Designing a minibinder against an Actinomycetes phosphopantetheine-binding protein

The target, a phosphopantetheine-binding protein from Actinomycetes or one domain of it: MTNTEAALTQAHTRVVGTLSEMIRRDVGALSADKRIVDDLGLDSTSILELLMKLEDEFGVEFDPDTFEPRHFETIGTLTEYVAGQAEEQD

The starting design, a 93-residue minibinder: SEEETLELFKKLEKILEKMKEKMGEENAKDVDNYINKVKKSGVITARIIFYIIVLFRLSLLIAAKKNPKFIKAKEELEKEVEEVLEELKELMK

Predicted starting complex, target first:
């Protein structure tokens, strides 16, 4: 497993763990292709809460320069964004 | 500075009122609630401005996804929110 694959796997595990806890769903139901709004039903306030919880989980502050709403499209796109931010800030 | 973040906050309040007019109070509810909490706290930081912007962009996206009649309003308000975001980015440099 490459360093990028390991980082994405670790980030995925932490993202779905945070989501599972927040919305009370099994981690097995939180695959990368799930759409955060359309499939999981999160509203804007819940997505902001998720962002804040992920900042705490990863020990980072997400950067206004890089953040876009498309990053919250699916669990996969969110995981890629968070992994990238965690690596840049370490 | 506190003056600069207050100016950005006031711009976001004006955009909120436009969102209420163009898309209805229900679609603006989440932004409205958060902005009111910030006003009551009296603490306005660059980080808080960023969170308001995030909430704005998500609320606009969701409103337009729920009802396509709001797509033009979403595009107009997104431009205004993006202008505030660019000012925030300059402030944080």
């Amino acid at each position: 497993m490459t360093n990028t694959e390991a980082a994405l796997t670790q980030a995925h595990t932490r993202v779905v763990g945070t989501l599972s806890e927040m919305i009370r769903r099994d981690v097995g139901a939180l695959s990368a292709d799930k759409r955060i709004v359309d499939d999981l039903g999160l509203d804007s306030t819940s997505i902001l809460e998720l962002l804040m919880k992920l900042e705490d989980e990863f020990g980072v502050e997400f950067d206004p320069d890089t953040f876009e709403p498309r990053h919250f499209e699916t669990i996969g796109t969110l995981t890629e964004y968070v992994a990238g931010q965690a690596e840049e800030q370490d | 500075s506190e003056e600069e973040t207050l100016e950005l906050f006031k711009k976001l309040e004006k955009i909120l009122e436009k969102m209420k007019e163009k898309m209805g109070e229900e679609n603006a509810k989440d932004v409205d609630n958060y902005i009111n909490k910030v006003k009551k706290s009296g603490v306005i930081t660059a980080r808080i401005i960023f969170y308001i912007i995030v909430l704005f962009r998500l609320s606009l996206l969701i409103a337009a996804k729920k009802n396509p009649k709001f797509i033009k309003a979403k595009e107009e308000l997104e431009k205004e929110v993006e202008e505030v975001l660019e000012e925030l980015k300059e402030l944080m440099k």

The target site includes a hydrophobic surface formed by helical residues I47, L48, L51, M52, P64, P69 and F72 and loop residue F67. Around it lie V37, S44, T45, F62 and the acidic D38, D43, E55, E61 and D65. The binder meets it mainly through helix 3, with help from helices 2 and 4.

Both the complexes and the binding outcomes described here are computed predictions rather than measurements. Each variant makes its swaps in the parent sequence, meaning the best binder so far.

1. What follows from Y34L+K89Y, where helix 2's Y34 rests against target L48 and helix 4's K89 forms a salt bridge with target D65? The variant underperforms in silico and is set aside. L34 only grazes target L48, Y89 touches D65 without a charge pair, and binder R47 loses its salt bridge to target E61. Thinner packing at L48 may contribute, but the swaps' effects cannot be separated.

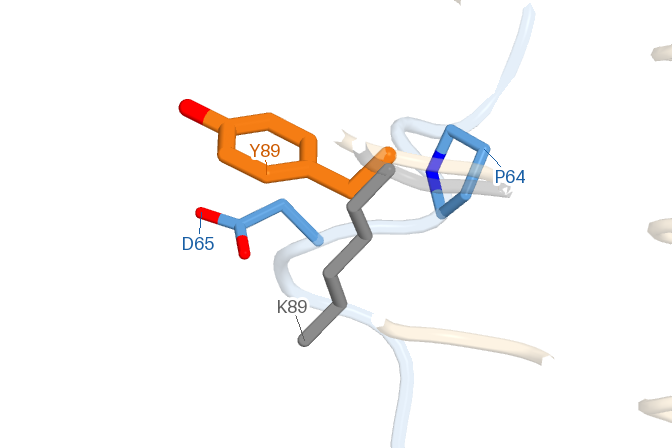
K89Y beside target P64 and D65, with the old side chain gray, the new one orange and target residues blue. Each close-up shows one of several predicted models, with close polar atoms joined by dashes; the text goes by what most predictions agree on, which may be fewer bonds.

2. How does K89I fare alone, replacing the lysine that lies against target D65 and pairs with its charge? The predicted effect is positive, and K89I enters the parent sequence. I89 stays against D65 and also reaches target P64. Nonpolar contact with the proline ring is probably worth more than a salt bridge that must compete with water.

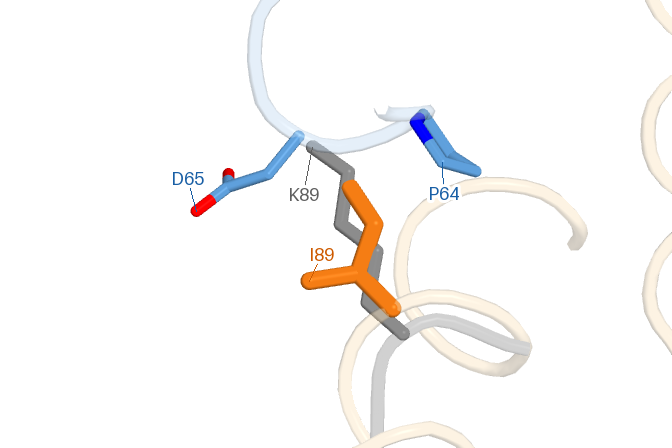
K89I with target P64 and D65.

3. In helix 3, L58 sits against target S44 and I47, so what does L58F do? It outperforms the parent sequence in silico and is carried forward. F58 keeps those contacts and adds target F67, P69 and F72. The larger ring appears to fill hydrophobic space that leucine leaves open, gaining aromatic neighbors as it does so.

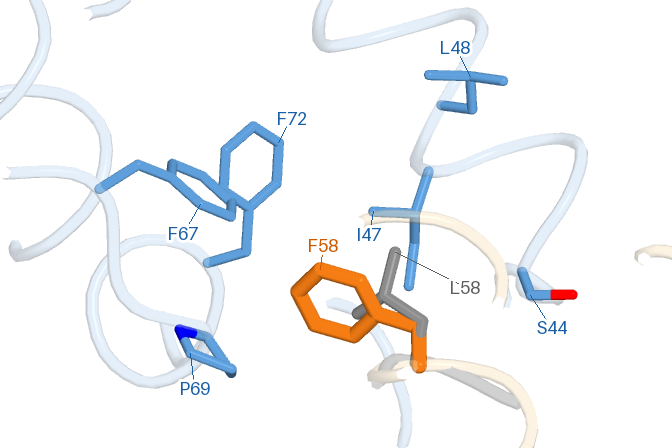
L58F among target S44, I47, L48, F67, P69 and F72.

4. What about Y51R, at a helix 3 tyrosine that contacts target L48, L51 and M52 and hydrogen-bonds to target E55? The predicted effect is neutral, so Y51 stays. R51 lies along target L48 and M52 but gives up L51 and the hydrogen bond, and it forms no salt bridge. Arginine's hydrocarbon stem may replace enough of the ring's packing to break even.

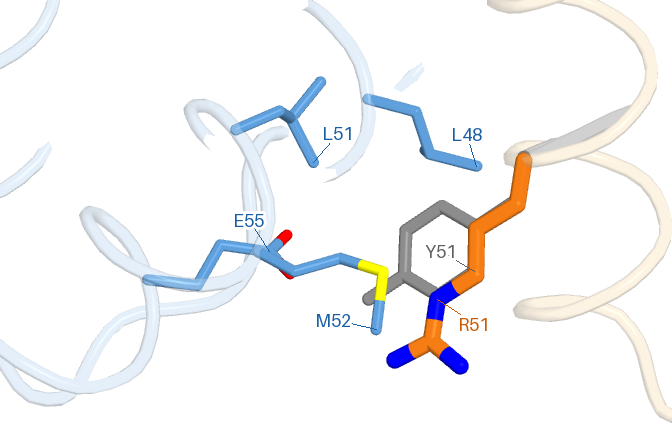
Y51R with target L48, L51, M52 and E55.

5. Where does L55K lead, given that this helix 3 leucine touches target S44 and L48? In silico it underperforms, and the leucine is kept. K55 trades that packing for a hydrogen bond to target T45. Binder D30 also loses its bond to the T45 backbone, and binder I62 parts from target S44. The new bond seems too little to repay the disturbance.

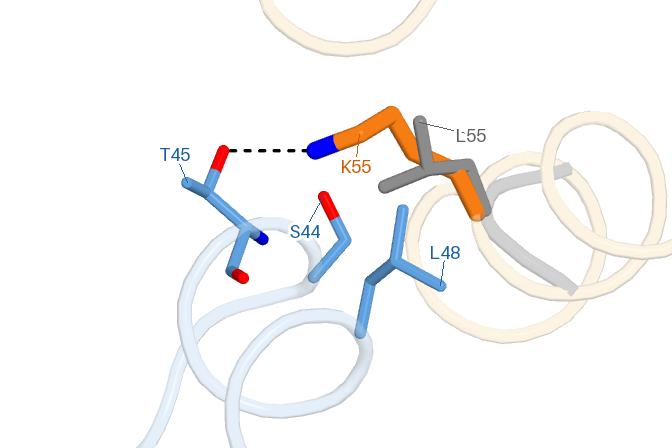
L55K near target S44, T45 and L48.

6. Helix 3's R47 pairs with target E55, leans on E61 and hydrogen-bonds to the F62 backbone, so how does R47H compare? The prediction is essentially unchanged, and R47 remains. H47 hydrogen-bonds to target E55 and still touches E61, while binder F50 gains contact with target L51. A polar side chain that engages E55 can apparently do without the salt bridge and backbone bond.

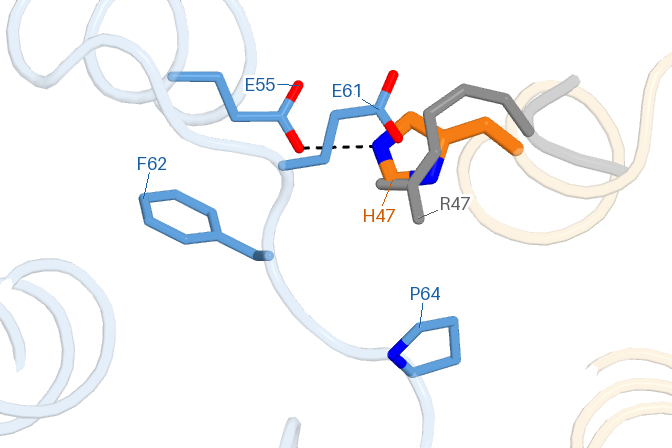
R47H with target E55, E61, F62 and P64.

7. What comes of D30Q+L85H, when helix 2's D30 hydrogen-bonds to target S44 and T45 close to the like-charged D43, and helix 4's L85 just brushes target P64? The pair outperforms in silico, and both swaps join the parent sequence. Q30 hydrogen-bonds to target D43, S44 and T45, including the S44 and T45 backbone, and nestles against D43 and T45. Binder H85 bonds to the target's P64 backbone. Relief of charge repulsion and added hydrogen bonding are both plausible causes, and neither swap can be credited alone.

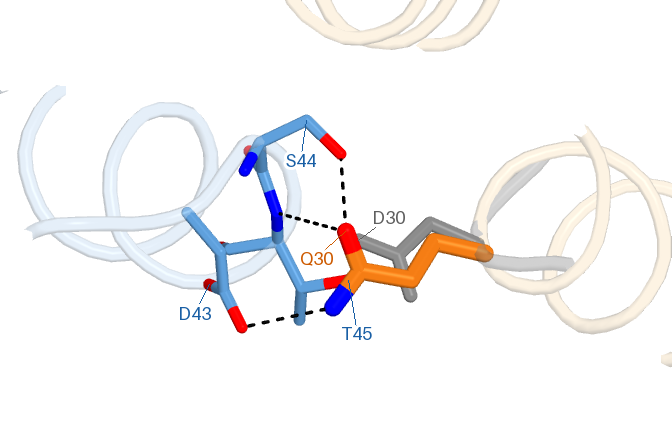
D30Q beside target D43, S44 and T45.

8. How does the design respond to F50M, at a helix 3 ring resting on target P64 and F67? The predicted effect is strongly negative, and F50 stays. M50 retains target P64 but loses F67. Binder V54 also loses target L48 and L51, and binder Y51 no longer presses against target E55. The rigid ring may seat this whole stretch of helix in a way that flexible methionine cannot.

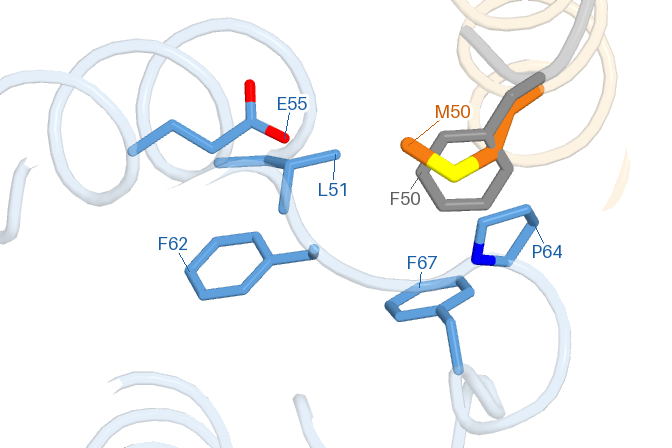
F50M among target L51, E55, F62, P64 and F67.

9. What happens with R47E+I89M, where R47 bonds to target E55, E61 and the F62 backbone, and I89 lies against target P64 and D65? The variant underperforms by a wide margin in silico and is dropped. Its placement on the target is too uncertain for contacts to be read. Repulsion between binder E47 and the target's glutamates is a likely cause, although I89M may contribute.

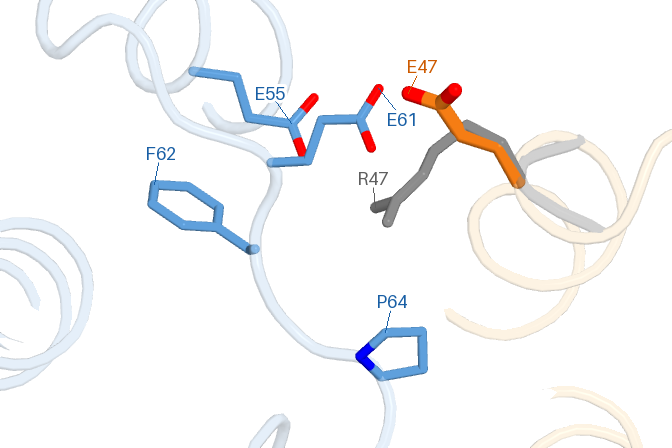
R47E near target E55, E61, F62 and P64, with the variant overlaid on the parent's pose.

10. And R47E+F50G, which changes the same arginine along with the ring that covers target P64 and F67? The predicted effect is again strongly negative, leaving the parent sequence as it is. No dependable binding arrangement emerges from the modeling. Charge repulsion, loss of the ring and glycine's tendency to loosen helices could all play a part.

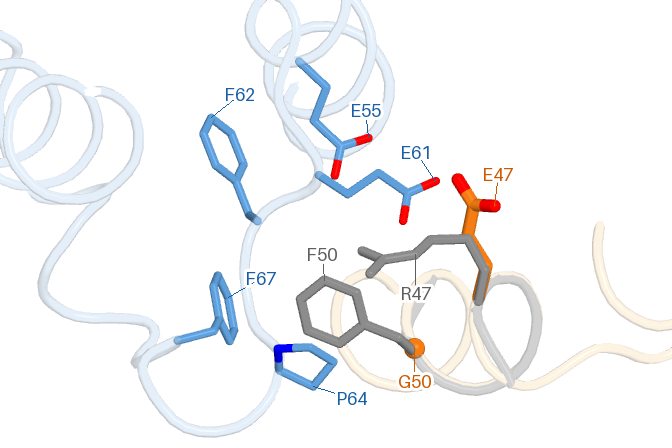
R47E+F50G overlaid on the parent's pose, near target E55, E61, F62, P64 and F67.

11. Helix 3's R57 leans on target P69, so what is the effect of R57K? The variant draws level in silico and is not adopted. K57 touches the same proline, presumably because lysine offers a hydrocarbon stem much like arginine's.

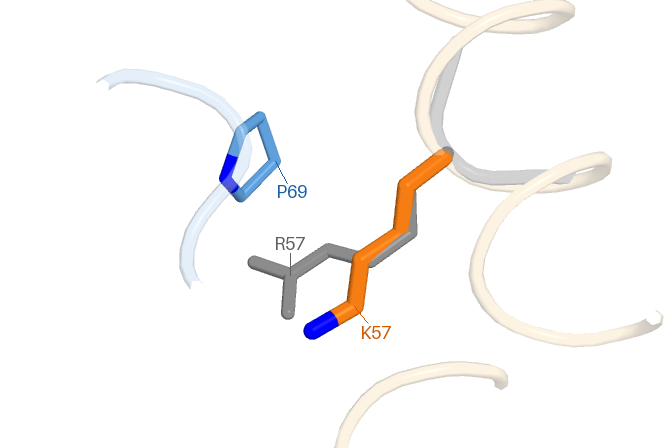
R57K beside target P69.

12. What does R57L do, replacing that arginine at target P69 with an uncharged side chain? The predicted effect is neutral, and R57 is retained. L57 also contacts the proline. Together with the lysine variant, this suggests that charge matters little here.

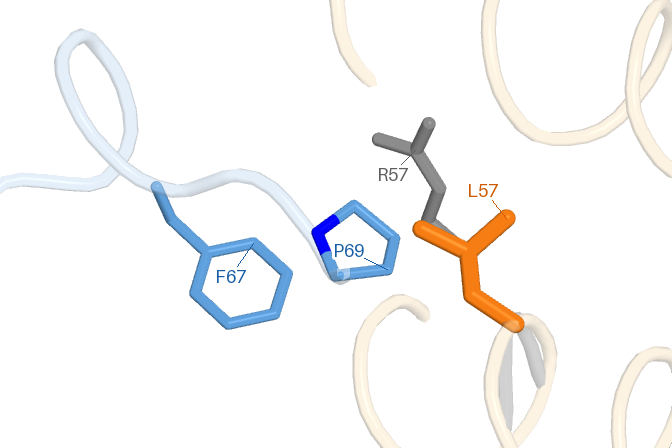
R57L with target F67 and P69.

13. How does H85F turn out, at the helix 4 histidine that hydrogen-bonds to the backbone of target P64? It underperforms in silico, so histidine stays. F85 rests on the proline but cannot donate a hydrogen bond, and binder Y51 loses its packing against target E55. The backbone bond seems more useful here than nonpolar contact.

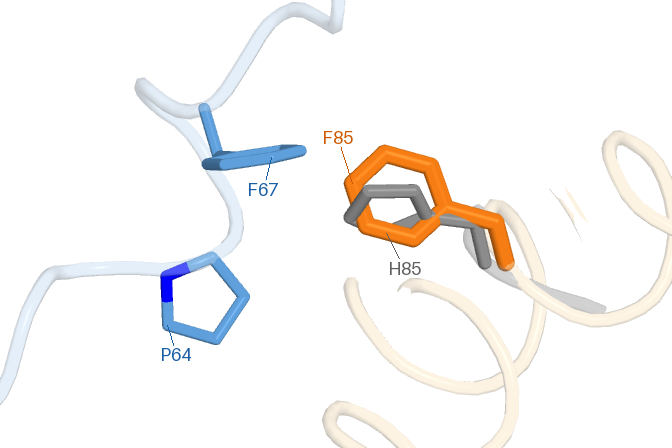
H85F near target P64 and F67.

14. What results from F58I+M92E, when F58 spans target S44, I47, F67, P69 and F72, and helix 4's M92 touches target P64? The predicted effect is negative, and neither swap is kept. I58 loses target F67 and F72, while binder E92 scarcely reaches P64. The lost aromatic contacts fit the lesson of L58F, but putting a charge in place of methionine may also carry a cost.

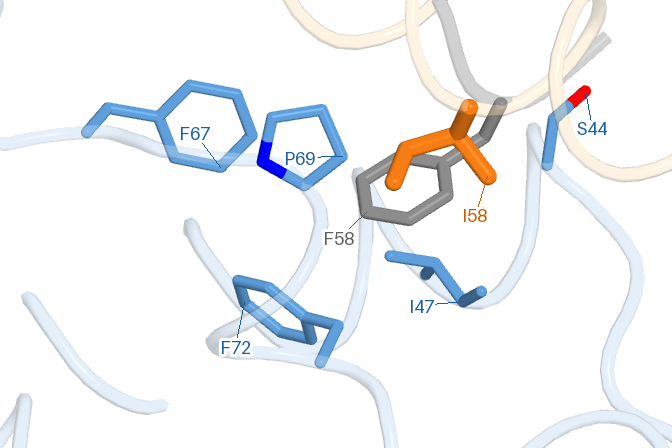
F58I among target S44, I47, F67, P69 and F72.

15. What of R47W, at the arginine that forms salt bridges with target E55 and E61 and bonds to the F62 backbone? In silico it underperforms severely and is discarded. The binder adopts a different pose, with W47 against target F72. Since histidine is tolerated, lost charge alone is an unlikely explanation. Tryptophan is probably too bulky and nonpolar for the acidic patch.

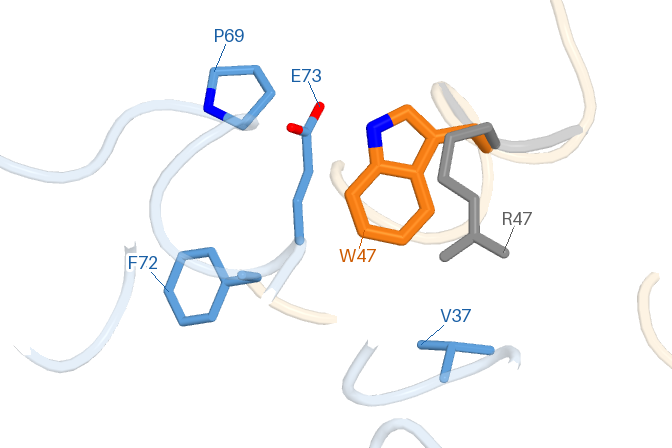
R47W with target V37, P69, F72 and E73, with the parent binder overlaid on the variant's pose.

16. How does L55F+S59M perform in helix 3, where L55 touches target S44 and L48 and binder S59 hydrogen-bonds to S44? The predicted effect is negative, and the parent sequence stands. F55 adds contact with target T45, and M59 touches S44 without the hydrogen bond. Binder Q30 loses its packing against target D43 and its backbone bonds to S44 and T45. The added bulk, from either swap or both, may crowd this polar network.

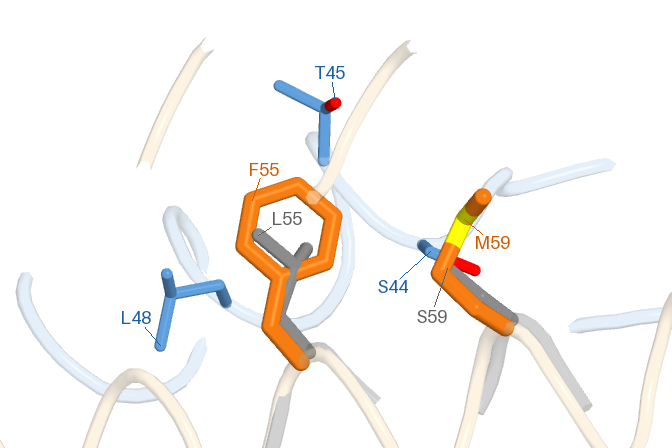
L55F+S59M near target S44, T45 and L48.

17. What does E21K bring, at a helix 1 position with no consistent target contact? It matches the parent sequence in silico and is not taken up. K21 likewise finds no lasting partner, so its charge is probably too remote from the acidic site to matter.

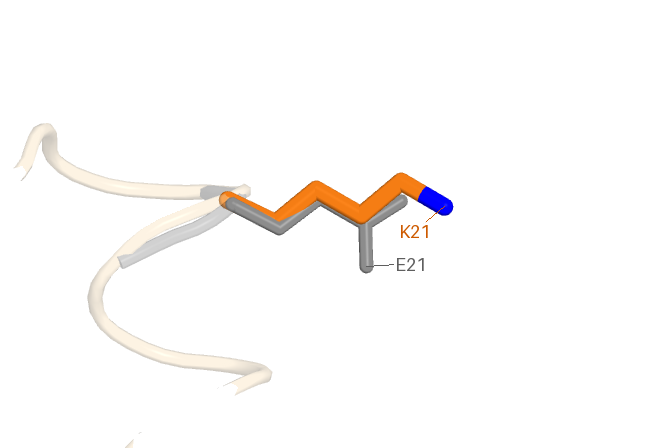
E21K, with no target residue close enough to be drawn.

The best design carries D30Q+L58F+L85H+K89I. It far outperforms the starting design in silico, and its interface is predicted with confidence.

Its sequence is: SEEETLELFKKLEKILEKMKEKMGEENAKQVDNYINKVKKSGVITARIIFYIIVLFRFSLLIAAKKNPKFIKAKEELEKEVEEVHEELIELMK

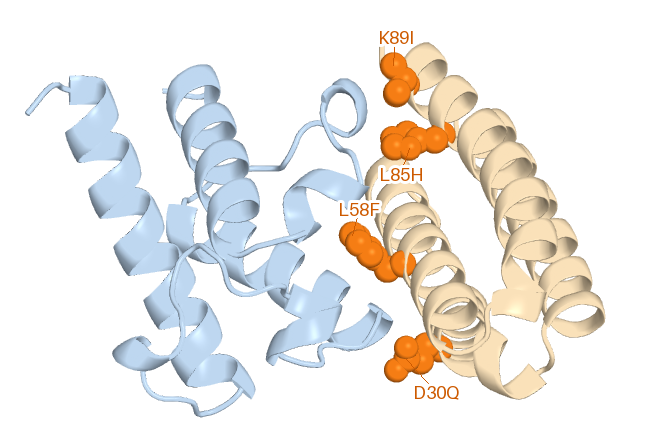
The final complex, with the target pale blue, the binder pale orange and side chains that differ from the start as orange spheres.

The predictions favor a hydrophobic face on binder helix 3, with aromatic rings at 50 and 58. F50 covers target P64 and F67, while F58 reaches target I47, F67, P69 and F72. Binder Y34, Y51, V54 and L55 complete the packing around target L48. At the edge, binder I62 against target V37 and binder K65 paired with target D38 persist, though no swap tests them.

Around this core, the predictions favor well-placed hydrogen-bonding groups: neutral Q30 and small S59 at the target's D43 to T45 segment, arginine or histidine at binder 47 facing target E55 and E61, and binder H85 at the target's P64 backbone. Binder position 89 does better with nonpolar isoleucine than with a salt-bridging lysine. Positions 21 and 57 tolerate the swaps tried, and 51 accepts arginine.

The predictions argue against methionine at binder 50, lysine at 55, tryptophan at 47 and phenylalanine at 85. With less certainty, because the evidence comes from paired swaps, they also discourage glutamate at 47 or 92, smaller side chains at 34, and extra bulk at 55 and 59.